Reading a minibinder's interface with a cupin

A histidine, following two prolines in a loop, is the landmark of this site on a cupin domain-containing protein from Pseudomonadota. The structures and binding effects described here all come from calculation, not experiment.

Target sequence: MAIPHTHPGQPVDIAAAVAAGALSATALFKSRDLEVIRLLIPAGKGLPPHRVPGEITVQCVSGQIEIGLDGESAQLAPGQLLYLTGDAMHSVLAITDACALVTIALQAPSTVL

Starting minibinder sequence: DDEYEYEYEYDKKTDTKYMYLYENGELKYKVRVDKNGNATITAYGDADLASVLKLLAELLYAQ

A model of the two together, with the target as the first chain:
Amino acid sequence: MAIPHTHPGQPVDIAAAVAAGALSATALFKSRDLEVIRLLIPAGKGLPPHRVPGEITVQCVSGQIEIGLDGESAQLAPGQLLYLTGDAMHSVLAITDACALVTIALQAPSTVL
Amino acid sequence: DDEYEYEYEYDKKTDTKYMYLYENGELKYKVRVDKNGNATITAYGDADLASVLKLLAELLYAQ
Repeated sequence: MAIPHTHPGQPVDIAAAVAAGALSATALFKSRDLEVIRLLIPAGKGLPPHRVPGEITVQCVSGQIEIGLDGESAQLAPGQLLYLTGDAMHSVLAITDACALVTIALQAPSTVL
Repeated sequence: DDEYEYEYEYDKKTDTKYMYLYENGELKYKVRVDKNGNATITAYGDADLASVLKLLAELLYAQ
């Protein structure tokens, strides 16, 4: 069962227990311009290389996370944030059980102007 | 109920996999996985991207 999106002005808890077995991805909210996702990642699990059109931040909330970037990697510890441009190919690996907060800038129609 | 449906397509010529995520009969995402396993995600609707990330994680462990 999907968790309901938070409403504007309502705080939402980010931290949650990492369940054994499978990565959990939950949209905390999605607006016209943003989607904010909580990732709960068991140690040794992650996401394969992928890209999306919008800009991304990945914030480590707990645990240790490795972000794979075109032949390199970056380590994230709690309190650290990584920025990625749109269409940047990246992968995710939890070194320990980890919680990450992902913010994605959604591509809007060009007619906004 | 969650009404997610997947449609799979394979291009043998380029060894490229395509997956289409529908929510309640509407196309929301297309995922293109190239021969190296690199995924490109295209959005067509307002469904949560979290669902696509969960799908990607499942593909990593499907053997």

That histidine is the target's H50. The binder's fourth strand pairs with the backbone on either side of it, while the binder's helix lies across neighboring target strands. Each mutant is compared with the working design, the best one so far.

Does L53->T compromise predicted binding, given that this leucine of the binder's helix rests against target L47? Yes, severely. No reliable bound arrangement emerges, so contacts cannot explain the loss. Threonine is shorter, more polar and less suited to helices, any of which could matter.

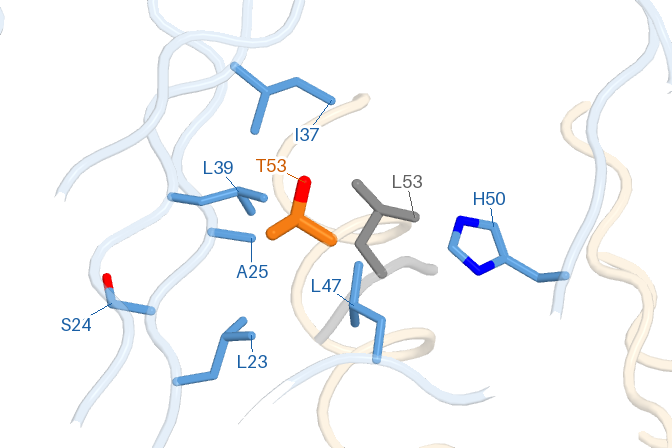
L53->T laid onto the earlier design's pose near target I37, L39 and L47, with the old side chain gray, the new one orange and target residues blue. Dashes in these pictures mark polar contacts in a single prediction; the text counts only contacts that most of the models share.

Is L53->S, at the same leucine beside target L47, tolerated without loss of predicted affinity? No, affinity is expected to fall. Again the model cannot place the binder with confidence. A small polar group probably suits these greasy surroundings poorly.

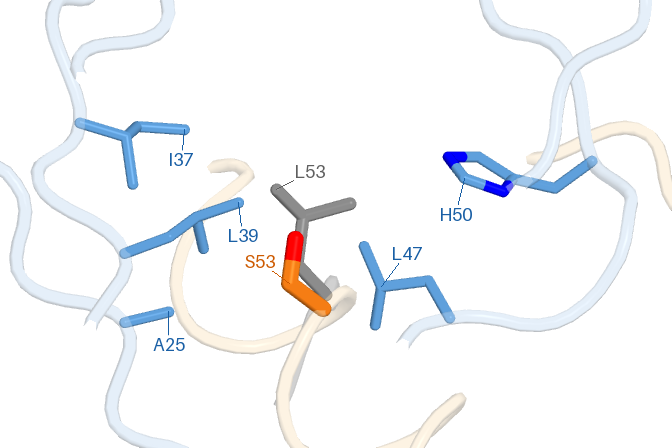
L53->S with target A25, I37, L39, L47 and H50.

Does A43->Y, at a fourth-strand alanine with no lasting target contact, make a better binder? Yes, it is predicted to, and it joins the working design. The tyrosine lies against target P53, L106 and Q107 and hydrogen-bonds to the Q107 backbone. Binder Y29 loses its bond to target K30, and binder D48 leaves target H5 and A27, but covering unused surface apparently outweighs this.

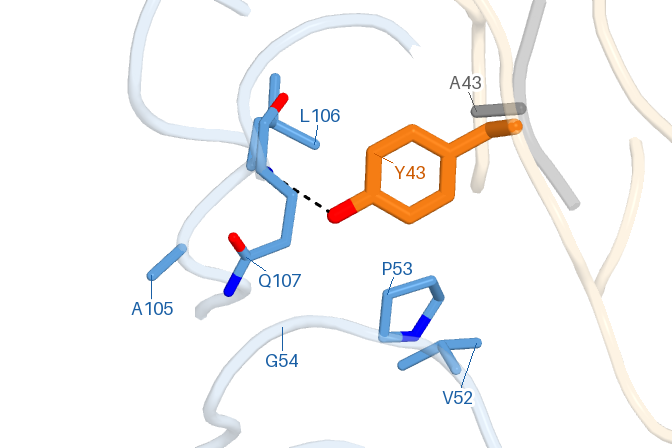
A43->Y with target V52, P53, L106 and Q107.

What is the net effect of L53->A, where the binder's leucine now only grazes target A25, I37, L39, L47 and H50? A net loss in predicted binding. Alanine makes only faint contacts, with target L23, A25, L39 and L47. Since it is nonpolar and favors helices, lost bulk is the likely problem.

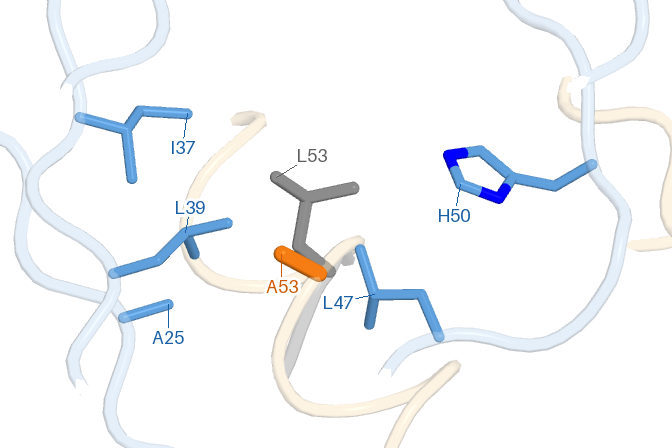
L53->A with target A25, I37, L39, L47 and H50.

How does Y61->F fare, altering a helix tyrosine that leans on target K45 and hydrogen-bonds to the target's G46 backbone? About equally in the prediction, so it is not kept. Phenylalanine still meets K45 but lacks the bond, suggesting that the hydroxyl adds little.

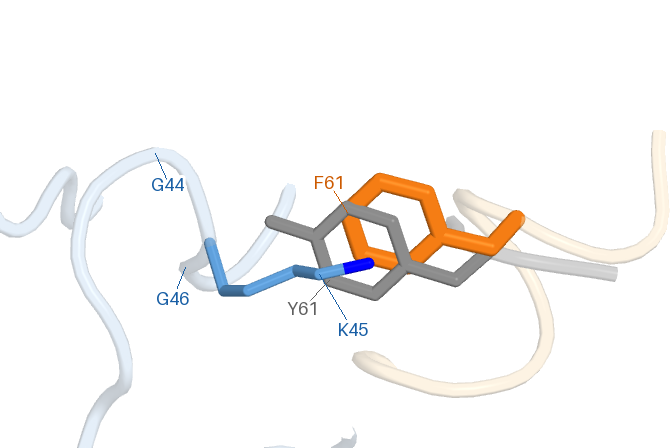
Y61->F with target G44, K45 and G46.

Does L56->F compromise modelled binding, where the helix leucine sits against target P48 and H50? Yes, badly. The mutant has no trustworthy placement on the target. A rigid ring may be too large here, though there are no contacts to confirm that.

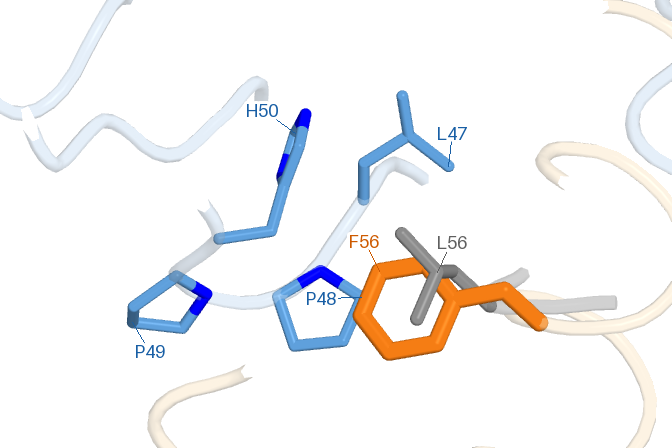
L56->F with target L47, P48, P49 and H50.

Is D46->V tolerated, at a binder loop aspartate with a backbone hydrogen bond to target K30? No, predicted affinity drops. Valine touches target R32 instead, and binder L53 settles against target L47. The K30 bond is gone, perhaps because branched valine favors a different loop shape.

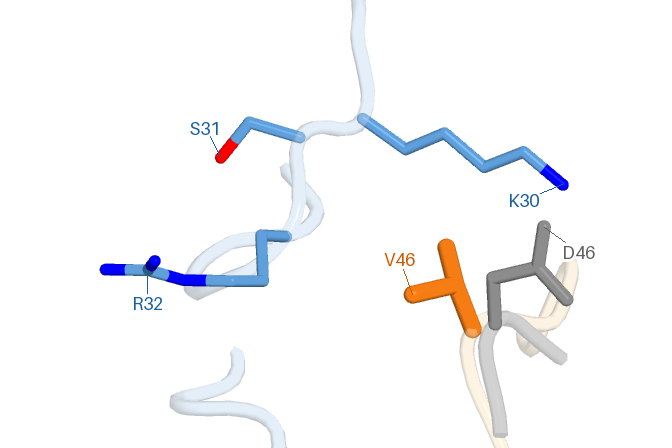
D46->V with target K30, S31 and R32.

Do L53->Y and L60->F together make a better binder, replacing one helix leucine that skims the target's nonpolar patch and another that contacts target L47 and P48? The prediction says yes, and both are carried forward. Binder Y53 reaches target I37, L39, L47, V102 and I104, while F60 keeps the P48 contact. Binder Y43 adds target V52, and Y61 loses its bond to target G46. Fuller coverage of the patch is a plausible cause, but neither mutation can be credited alone.

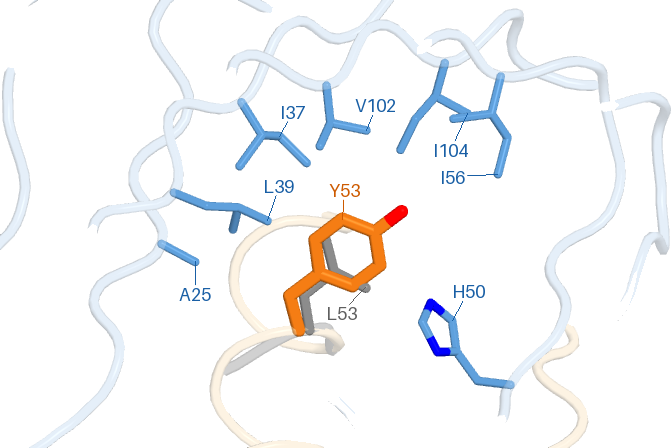
L53->Y with target I37, L39, H50, V102 and I104.

What is the net effect of A47->I, at a binder loop alanine that just brushes target K30 and E35? A computed loss in binding. Isoleucine makes no firmer contact. Binder D46 gains a salt bridge to K30, while Y43 slips off target V52. These shifts offer no clear explanation.

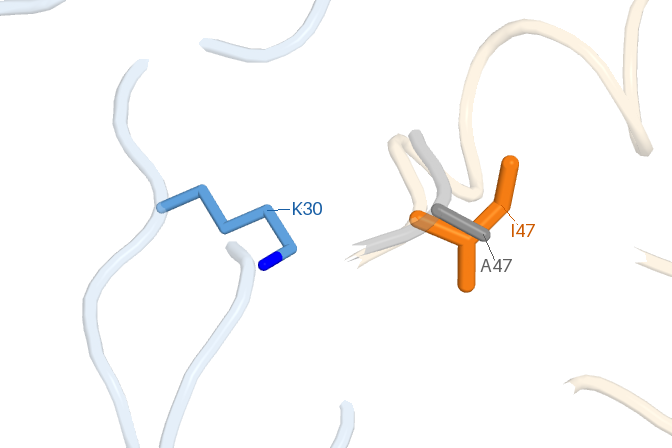
A47->I with target K30.

How does D46->N fare, returning to the binder aspartate bonded through backbone to target K30? About equally, as modelled, and aspartate stays. Asparagine preserves the bond, although binder Y43 loses target V52. Taken with the valine result, this suggests that shape or polarity matters more here than charge.

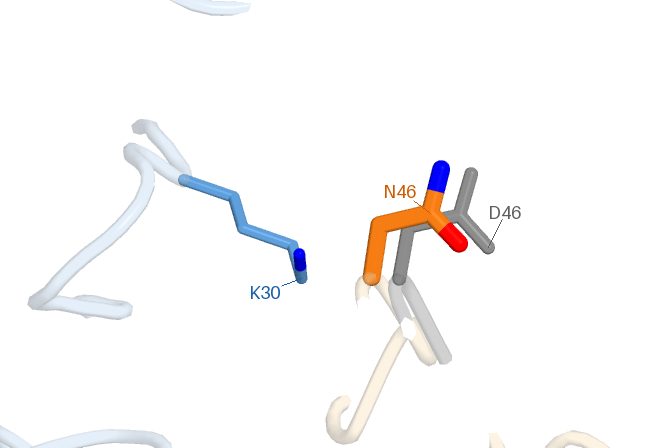
D46->N with target K30.

Does Y43->G compromise predicted binding, when the binder's tyrosine covers target V52, P53 and L106 and bonds to the Q107 backbone? Yes, it does. Glycine holds no stable contact, and binder Y53 loses target L39 and V102. The earlier contacts of binder Y29 and D48 return but seem not to compensate, supporting the value of the ring.

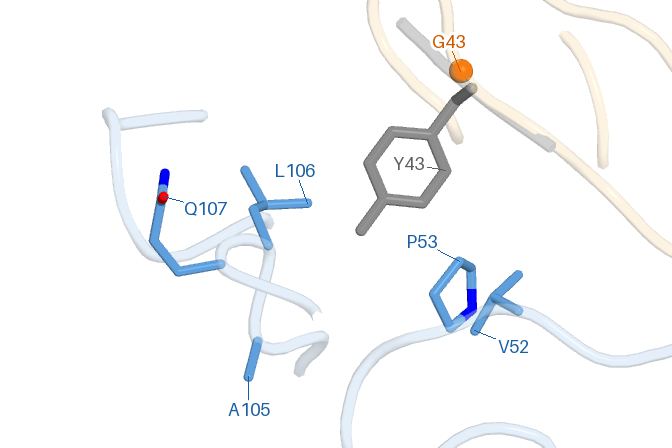
Y43->G with target V52, P53, L106 and Q107.

Is Y61->D tolerated, now that this binder tyrosine hardly reaches target G46? Yes, and predicted affinity even improves, so it enters the working design. Aspartate forms a salt bridge with target K45. Pairing with the lysine's charge appears more useful than laying either aromatic ring beside it.

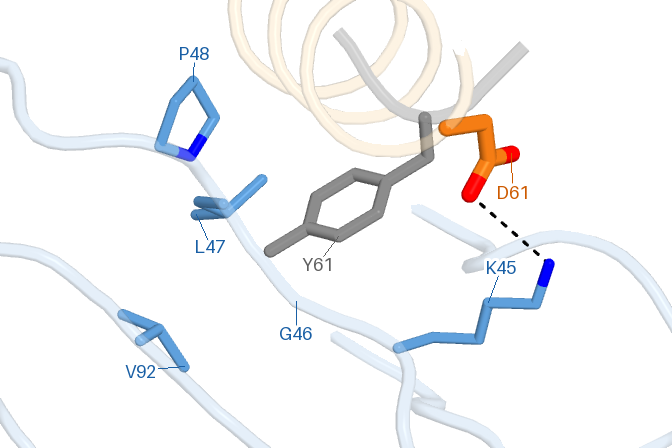
Y61->D with target K45, G46 and L47.

Do L49->R and D61->Y make a better binder, where helix residue L49 contacts target I104 and has a backbone bond to target E35, and D61 pairs with target K45? No, a far worse one by prediction. Arginine keeps the bond and lies along target E35, I104 and L106, while tyrosine scarcely meets K45. Binder Y43 loses target L106 and its Q107 bond. Both the missing salt bridge and the disturbed Y43 could contribute.

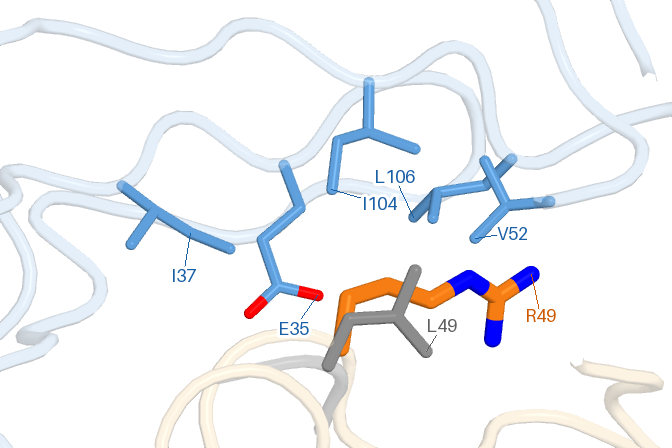
L49->R with target E35, I37, I104 and L106.

What is the net effect of A50->F with F60->N, where the helix alanine sits on target A27 and I37 and the phenylalanine spans target K45 through P48? A large predicted loss. Binder F50 keeps alanine's partners and adds a backbone bond to target E35. N60 touches P48 and bonds to the G46 backbone but covers less, and binder Y43 loses its bond to target Q107. Crowding at 50 or lost packing at 60 could be responsible.

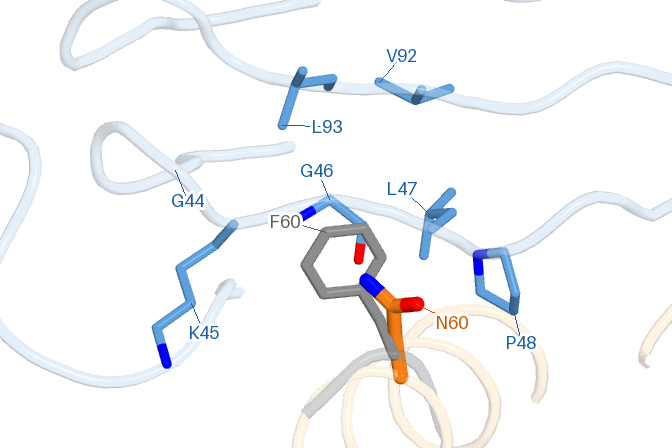
F60->N with target K45, G46, L47 and P48.

How do A39->L and L49->R fare together, changing the strand alanine that touches target H50 and pairs with the P49 and R51 backbone, and the leucine on target I104? Far worse, in the model. Binder L39 keeps the pairing and adds target P48, while R49 again reaches target L106 and binder Y43 loses L106 and its Q107 bond. The extra contacts evidently bring no rescue.

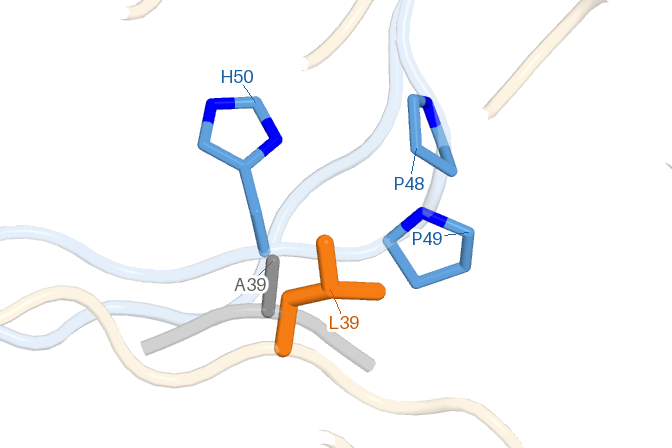
A39->L with target P48, P49 and H50.

Does L49->R alone compromise predicted binding, replacing the binder leucine on target I104? Yes, though less drastically than either pairing, so those partner mutations probably added harm. Arginine contacts target E35, I104 and L106 but brings positive charge near target K30. Binder Y43 loses the same contacts as in both pairings, suggesting that arginine competes with it for L106. New backbone bonds from binder A47 and A50 do not appear to make up for this.

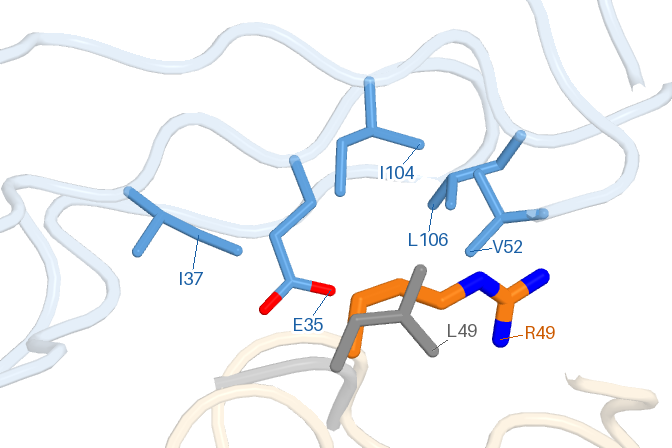
L49->R with target E35, V52, I104 and L106.

Are T40->V and Y53->F tolerated, where the strand threonine touches and hydrogen-bonds to target R51 and the helix tyrosine contacts target I37, L39, L47 and I104? No, computed affinity declines. Valine touches R51 without the bond, phenylalanine trades L47 for target V102, and binder Y43 loses target L106. Each mutation removes a hydroxyl, and either or both may matter.

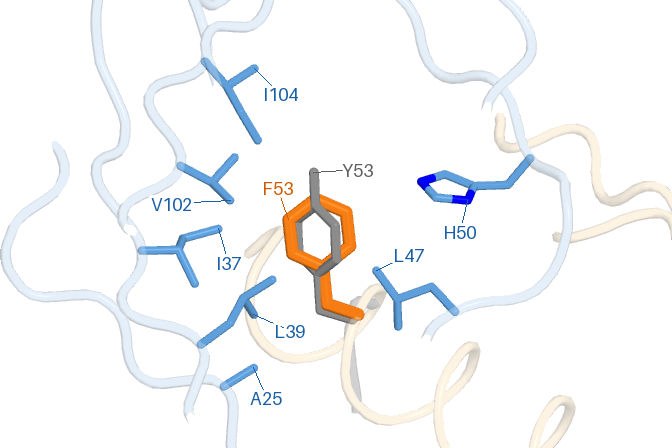
Y53->F with target I37, L39, L47, V102 and I104.

The best design overall carries A43->Y, L53->Y, L60->F and Y61->D. It is predicted to bind far better than the starting design, with a confidently modelled interface.

Final sequence: DDEYEYEYEYDKKTDTKYMYLYENGELKYKVRVDKNGNATITYYGDADLASVYKLLAELFDAQ

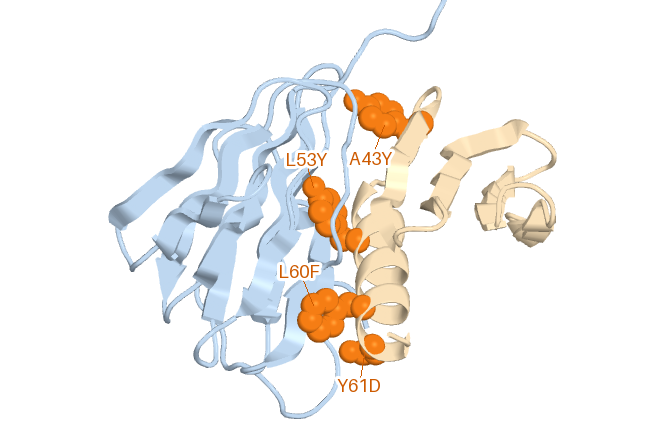
The final complex, with the target pale blue, the binder pale orange and side chains that differ from the start as orange spheres.

The predictions favor a binder whose strand pairs with the target's P49 and R51 backbone through positions 39 and 41, with tyrosine at 43 covering target V52, P53 and L106. On the helix, they favor tyrosine at 53 over the nonpolar patch of target I37, L39, L47 and I104, together with phenylalanine at 60 along target K45 to P48. Leucines suit binder positions 49 and 56, aspartate at 61 complements target K45, and either aspartate or asparagine serves at 46.

The predictions disfavor small residues at binder positions 43 and 53, phenylalanine at 56, arginine at 49, valine at 46 and isoleucine at 47. Keeping alanines at 39 and 50 and threonine at 40 is the cautious choice, since these were changed only alongside other mutations.